Designing a nanobody against the hydrolase BaeB

The target is BaeB, a putative zinc-dependent hydrolase of polyketide biosynthesis from Actinomycetes, possibly just one domain of it.

Target sequence: MIDAAGLRITVMATPGHTADSLSFVLDDAVLTADTVLGRGTTVIDTEDGSLGDYLESLRRLRGMGPRMVLPGHGPELPNLDAVASGYLAHREQRLNQVRSALTELGEDATARQIVEHVYVDVDEELWGAAEWSVQAQLDYLRAH

Starting nanobody: EVQLVESGGGLVQAGGSLRLSCVASGITLYNRLLAWYRQPPGNERDWVATIQDDSTKYADSVKGRFTVSRDNAKNTLYLQMNSLEPEDTATYYCWDLEFNIWGQGTLVTVSS

Predicted starting complex, target first:
């Protein structure tokens, strides 16, 4: 616990983008910086972060109730529980798309093959970024 | 809920300009890969422009005429369209790569 300028601040580990990512919890708000709500899986550091850690951090934040969310960039978001729940739902939808692709293409399918299957409406020049995102999800699914 | 909502479409004469907006709710747009697509009537959806961090890319057909930008404080993606041509007539969509979410679209009609 840190006491700064009359505020009580609890430091909470919220790994995912990196193993060292933190959030700062106040009575009525949480400062999530870039770790939970500021970046997608395309920026998860594969050496130091993981989608599994990210999902668990979201679940822990969801359990903290309806605090205001103060992300590092962008406007404040009301109701931490609702925001974290929305992110988890969308992450699960994305994982299900990859699962379905693996069922159709085979469990050994590459990230590129999955991108071609899932992102059929997306131009080829964006497939590199899509592969990075899909690879993080494949790594998660294959480890669990 | 995470939503993307486009606005700013309308009827404009050839040579004119429009600015499209895509407002996000339930998500911050900071540092995400975002794109504009368009669907001409009766045709498939075509890529228009992409923004990731500070990097932008454009389809050849719009390069030099269209500019994509992001205002993080307003949680809004923009498409500035200048020197519009009748071939730019389409429904314009914003899209987020990571969640694979599309907005509902905004119609742009360019008359000659």

The site spans helices bearing target Thr41, Tyr87, Arg91 and Leu126, loops around His73 and Tyr119, and strand residues Val69 and Pro71. All structures and binding outcomes here are computed, and none is measured experimentally. Numbering runs sequentially along each chain, without an antibody scheme. Substitutions are always in the nanobody, and each mutant is built on and compared with the baseline, the best design so far.

1. Problem: What does I27V+E98L do? Solution: Predicted binding is greatly reduced, and the model cannot place the nanobody reliably. In the baseline, Ile27 in CDR1 rests on target Tyr87, while Glu98 in CDR3 hydrogen-bonds to target Thr41 and Ser133 and pairs with Arg91. Leucine's side chain can form none of these polar bonds, a likely cost, though Val27 may contribute.

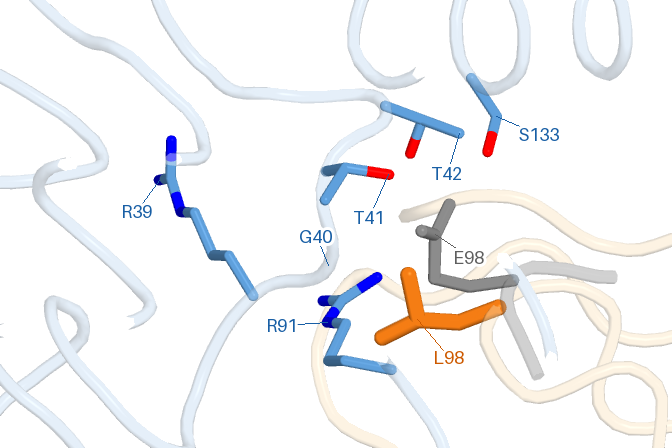
E98L overlaid on the baseline pose near target Thr41, Arg91 and Ser133, with the old side chain gray, the new one orange and target residues blue. Each close-up shows one of several predicted models, with close polar atoms joined by dashes; only those that persist from model to model count as bonds in the text.

2. Problem: How does L33I+L97H fare? Solution: It is predicted to bind much worse, with no dependable pose. Leu33 in CDR1 lies against target Leu126, and Leu97 in CDR3 against target Ala129 and Ala130. Polar histidine may suit this nonpolar patch poorly, and isoleucine's branching may alter the fit.

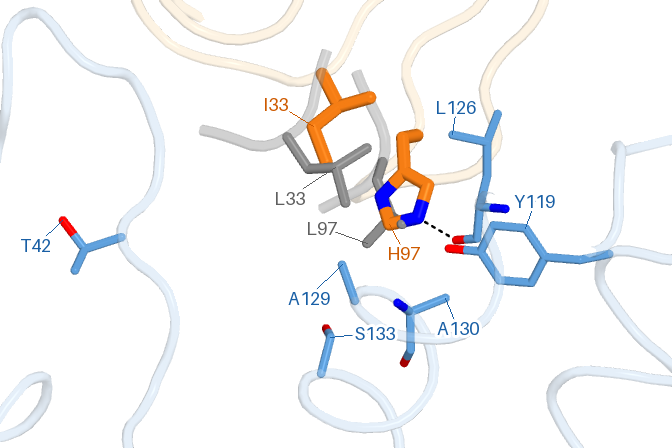
L33I+L97H near target Leu126, Ala129 and Ala130.

3. Problem: What follows from L33R+E98D? Solution: The modelled interaction gets far weaker, and its geometry is uncertain. Arg33 would bring a charge to the greasy target Leu126, while Asp98 keeps its charge but shortens its reach. Either could be responsible.

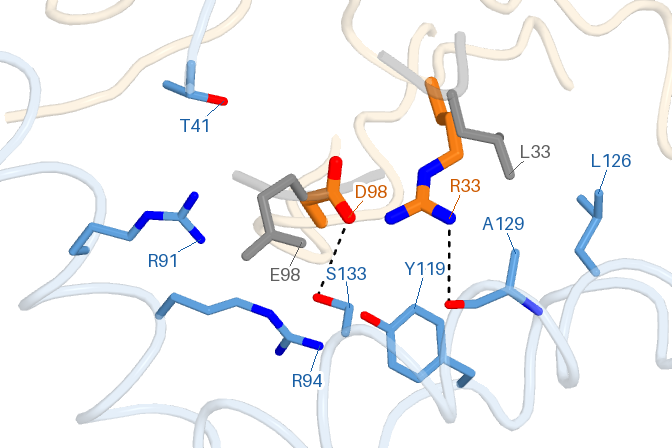
L33R+E98D near target Thr41, Arg91 and Leu126.

4. Problem: What is expected of L33E+I101S? Solution: The pair is computed to be strongly unfavorable and yields no trustworthy complex. Ile101 in CDR3 only grazes target His90, so the likelier cause is a carboxylate replacing the leucine beside target Leu126.

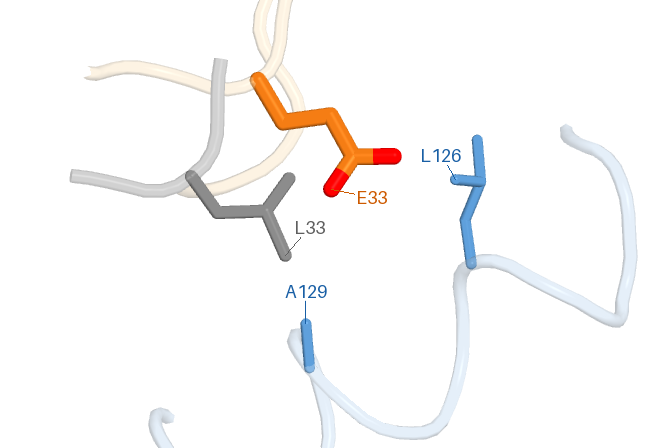
L33E beside target Leu126 and Ala129.

5. Problem: How does Y30W+E98S compare? Solution: Predicted binding is sharply reduced, leaving the pose unresolved. Serine lacks the charge and length with which Glu98 reaches target Arg91. Tryptophan also adds bulk where Tyr30 in CDR1 meets target His73, so the blame cannot be assigned.

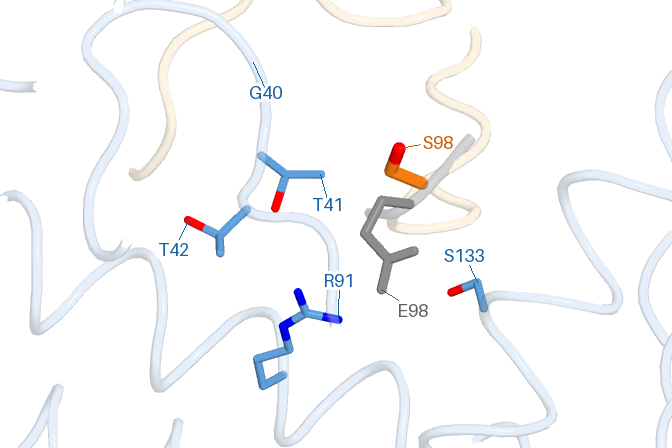
E98S among target Thr41, Arg91 and Ser133.

6. Problem: What happens with I27Y+T28Y in CDR1? Solution: The modelled interaction gets stronger, and this mutant becomes the baseline. Tyr27 keeps the contact with target Tyr87. Where Thr28 met only target Pro71, Tyr28 spreads across Leu37, Val69, Pro71, Gly74, Pro75 and Leu77. It also hydrogen-bonds to the target's Pro75 backbone and, through its own backbone, to Tyr87. Covering this nonpolar surface plausibly helps, although neither tyrosine is tested alone.

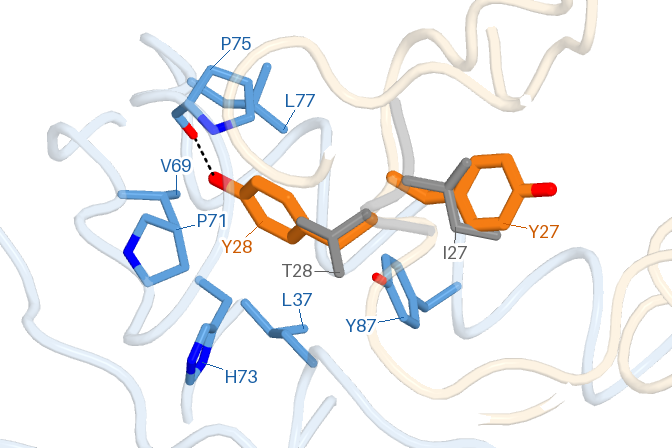
I27Y+T28Y with target Leu37, Pro71, Pro75 and Tyr87.

7. Problem: What does Y27M+Y30T change? Solution: Predicted binding is essentially unchanged, so the baseline stays. Met27 still leans on target Tyr87, and Thr30 keeps target His73 while losing Asp34. Neither position seems to require a ring.

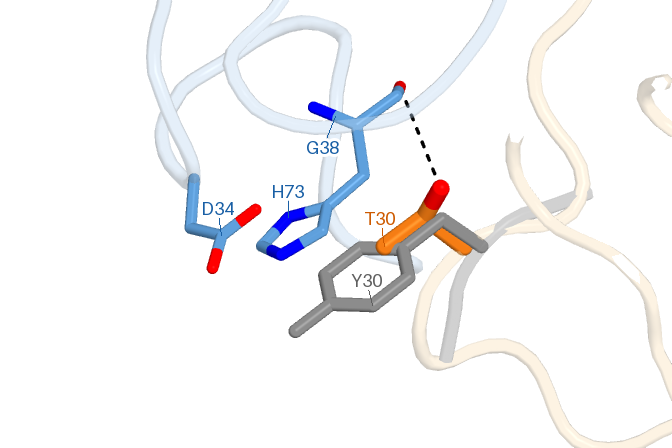
Y30T near target Asp34, Gly38 and His73.

8. Problem: How does L33F+I101F fare? Solution: It is predicted to bind about as well as the baseline and is not adopted. Phe33 adds target Thr42 and Ala129 to the Leu126 contact, and Phe101 settles against target His90. The rings fit, but their extra contacts bring no clear gain.

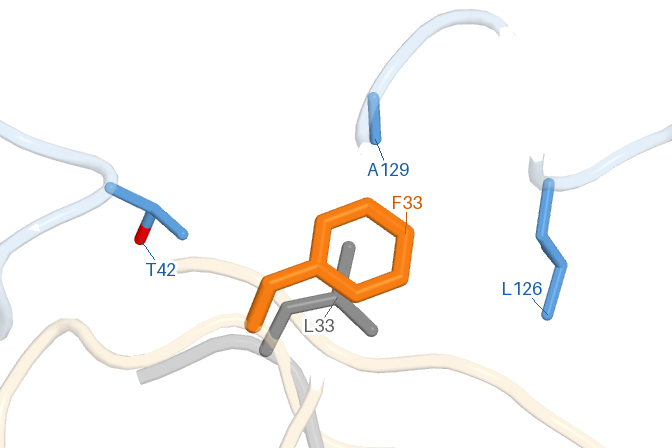
L33F with target Thr42, Leu126 and Ala129.

9. Problem: What comes of G26R+Y27E in CDR1? Solution: The pair is computed to be highly unfavorable, with no credible placement. Gly26 skims target Leu77, Val83 and Tyr87, and Tyr27 lies against Tyr87. Charges probably suit this hydrophobic area badly, and losing glycine may also strain the loop.

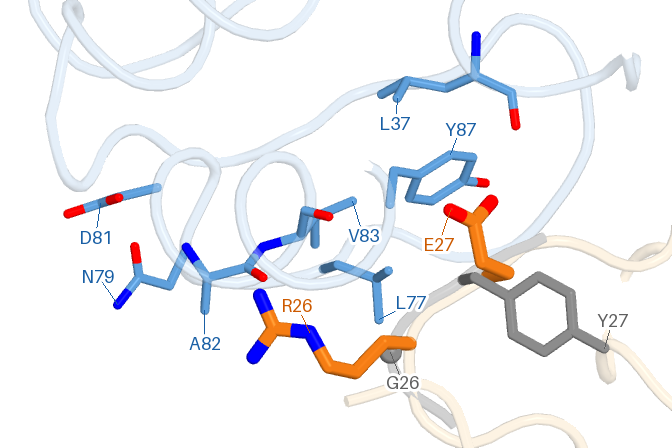
G26R+Y27E overlaid on the baseline pose near target Leu77, Val83 and Tyr87.

10. Problem: What does Y28N+W95F do? Solution: The modelled interaction holds roughly steady, and the baseline is retained. Asn28 gives up the broad nonpolar contact, but keeps the bond to target Tyr87 and gains one to the His73 backbone. Phe95 in CDR3 keeps target Tyr119 and Val122 and adds Leu126. These gains may offset the loss, so Tyr28 is not indispensable.

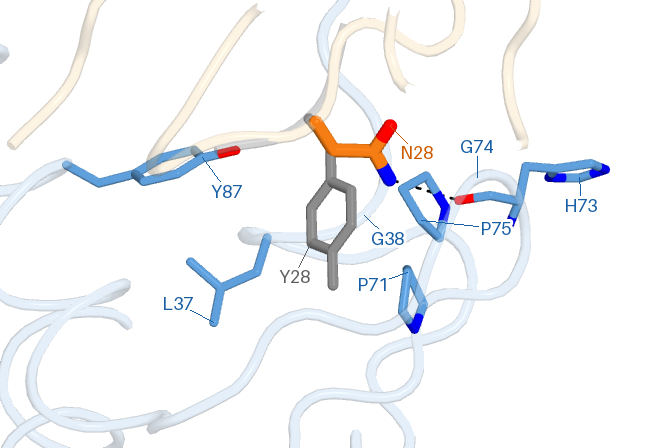
Y28N near target Pro71, His73 and Tyr87.

11. Problem: What is the effect of R32T+L97H? Solution: Predicted binding is greatly reduced. Thr32 in CDR1 meets target Gly40, which Arg32 only brushed. His97 leaves target Ala129 and Ala130 for Trp127, the nanobody shifts, and Tyr28 loses target Leu37, Pro71 and Gly74. Together with mutant 2, this suggests that histidine fits the alanine patch poorly.

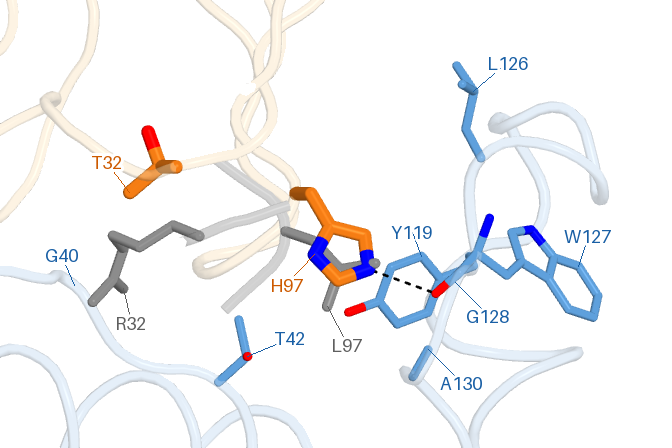
R32T+L97H near target Gly40, Trp127 and Ala130.

12. Problem: How does Y28T+R32H compare? Solution: It is predicted to bind worse. Thr28 bonds to the target's His73 backbone but loses the nonpolar contacts and the Tyr87 bond, which Asn28 preserved. His32 stays peripheral, and Glu98 loses its bond to target Ser133. Any of these changes may contribute.

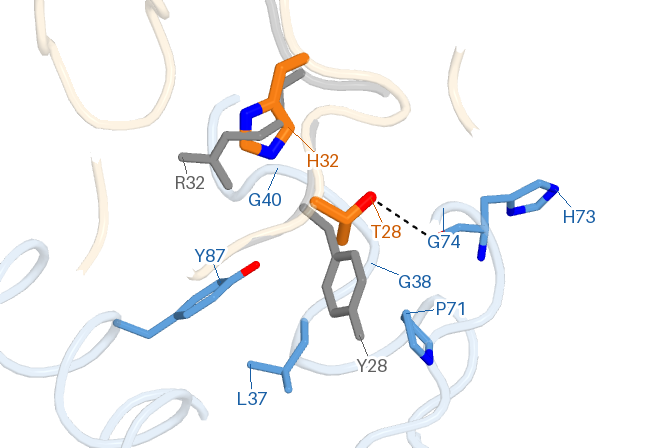
Y28T+R32H near target Gly40, His73 and Tyr87.

13. Problem: What follows from L33Y+E98D? Solution: Predicted binding is improved, making this the new baseline. Tyr33 extends from target Leu126 to Ala129. Asp98 keeps the bonds to target Thr41, Ser133 and Arg91, while dropping backbone-mediated ones with Thr42 and Arg94. The credit cannot be divided, but aspartate's fit here points to Arg33 as the trouble in mutant 3.

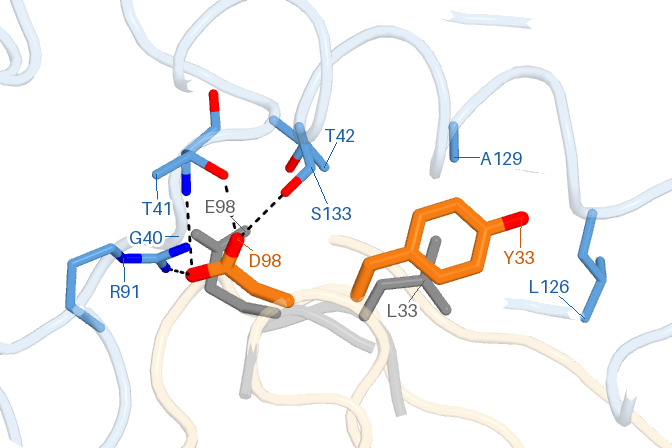
L33Y+E98D with target Thr41, Arg91, Leu126 and Ser133.

14. Problem: What happens with Y30R+D98E? Solution: The modelled interaction gets much weaker. Arg30 keeps target His73, loses Gly38 and forms a salt bridge with Asp34. Glu98 still engages target Thr41, Ser133 and Arg91, but loses Gly40 and the Thr41 backbone bond. Since earlier baselines carry Glu98, the contacts do not explain so large a drop.

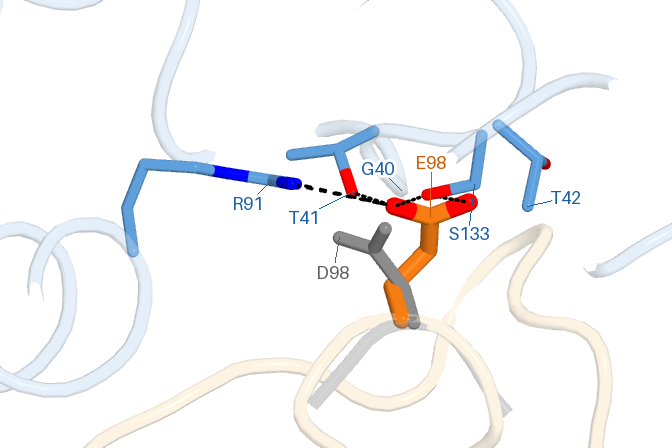
D98E among target Gly40, Thr41, Arg91 and Ser133.

15. Problem: How does L97F+I101H fare? Solution: It is predicted to bind far worse, and no reliable arrangement emerges. Phenylalanine is nonpolar but may be too bulky for leucine's place against target Ala129 and Ala130. His101, near target His90, could also play a part.

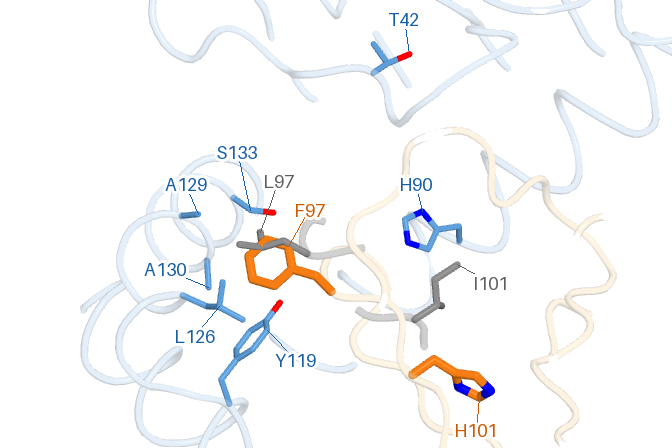
L97F+I101H near target His90, Ala129 and Ala130.

16. Problem: What does T50A+N100D do? Solution: The pair is computed to be favorable and joins the baseline. Asp100 in CDR3 loses asparagine's contact with target Tyr119 but adds a salt bridge to Arg94. Ala50 in CDR2, like threonine, scarcely reaches target Leu126, while Gln52 and Lys57 gain hydrogen bonds to target Thr42 and the Glu125 backbone. The charge pairing is a plausible cause, though it is not isolated.

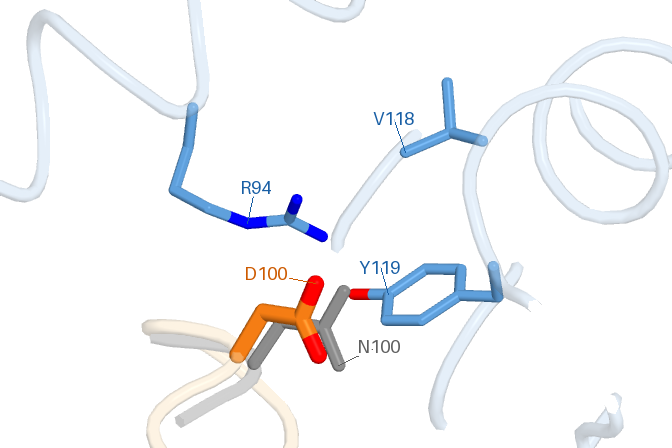
N100D near target Arg94 and Tyr119.

17. Problem: What is expected of W95V+L97P? Solution: Predicted binding is heavily reduced, without a convincing pose. Valine offers target Tyr119 much less surface than Trp95 does. Proline lacks an amide hydrogen and constrains the loop, which may disrupt Leu97's backbone bond to that same tyrosine.

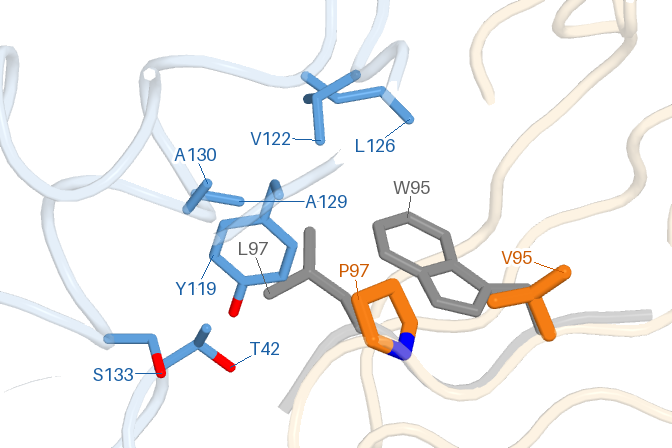
W95V+L97P overlaid on the baseline pose near target Tyr119, Ala129 and Ala130.

18. Problem: What comes of Y33R+L97P? Solution: The modelled interaction gets far weaker, and the placement is again uncertain. Arginine replaces the ring against target Leu126 and Ala129, and proline displaces the leucine beside Ala129 and Ala130. Both probably disturb this nonpolar face.

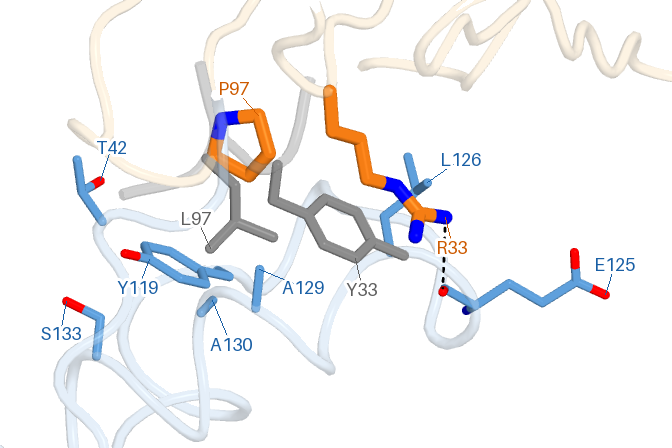
Y33R+L97P near target Leu126, Ala129 and Ala130.

The best design is mutant 16, carrying I27Y+T28Y+L33Y+T50A+E98D+N100D. It is predicted to bind far better than the start, with moderate confidence in the modelled interface.

Final nanobody: EVQLVESGGGLVQAGGSLRLSCVASGYYLYNRYLAWYRQPPGNERDWVAAIQDDSTKYADSVKGRFTVSRDNAKNTLYLQMNSLEPEDTATYYCWDLDFDIWGQGTLVTVSS

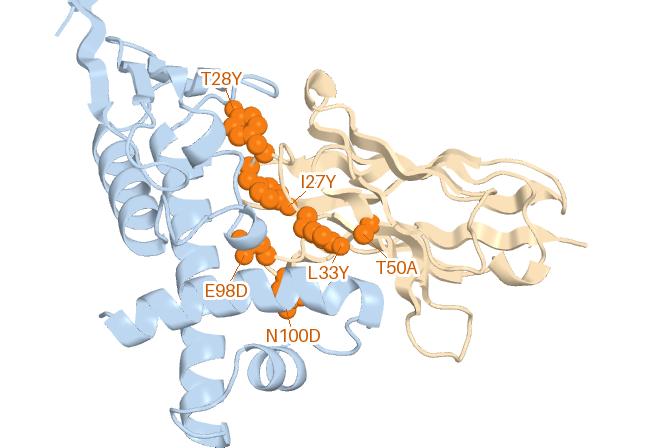
The final complex, with the target pale blue, the nanobody pale orange and side chains that differ from the start as orange spheres.

For this target, the predictions favor a CDR3 with an acid at 98 for target Thr41, Arg91 and Ser133, and an aspartate at 100 for Arg94. Around these they favor leucine at 97 against the target's alanines, an aromatic at 95 against Tyr119, and the unvaried Phe99 against Tyr87 and His90. In CDR1 they favor a sizeable uncharged residue at 27 for target Tyr87, tyrosine at 28 for the surface around Pro71 (asparagine is tolerated alongside Phe95), and leucine or an aromatic at 33 for Leu126.

The predictions disfavor charges at 26, 27 and 33, arginine at 30, loss of the acid at 98, and histidine, phenylalanine or proline at 97. Because every mutant changes a pair of residues, each of these preferences remains an inference.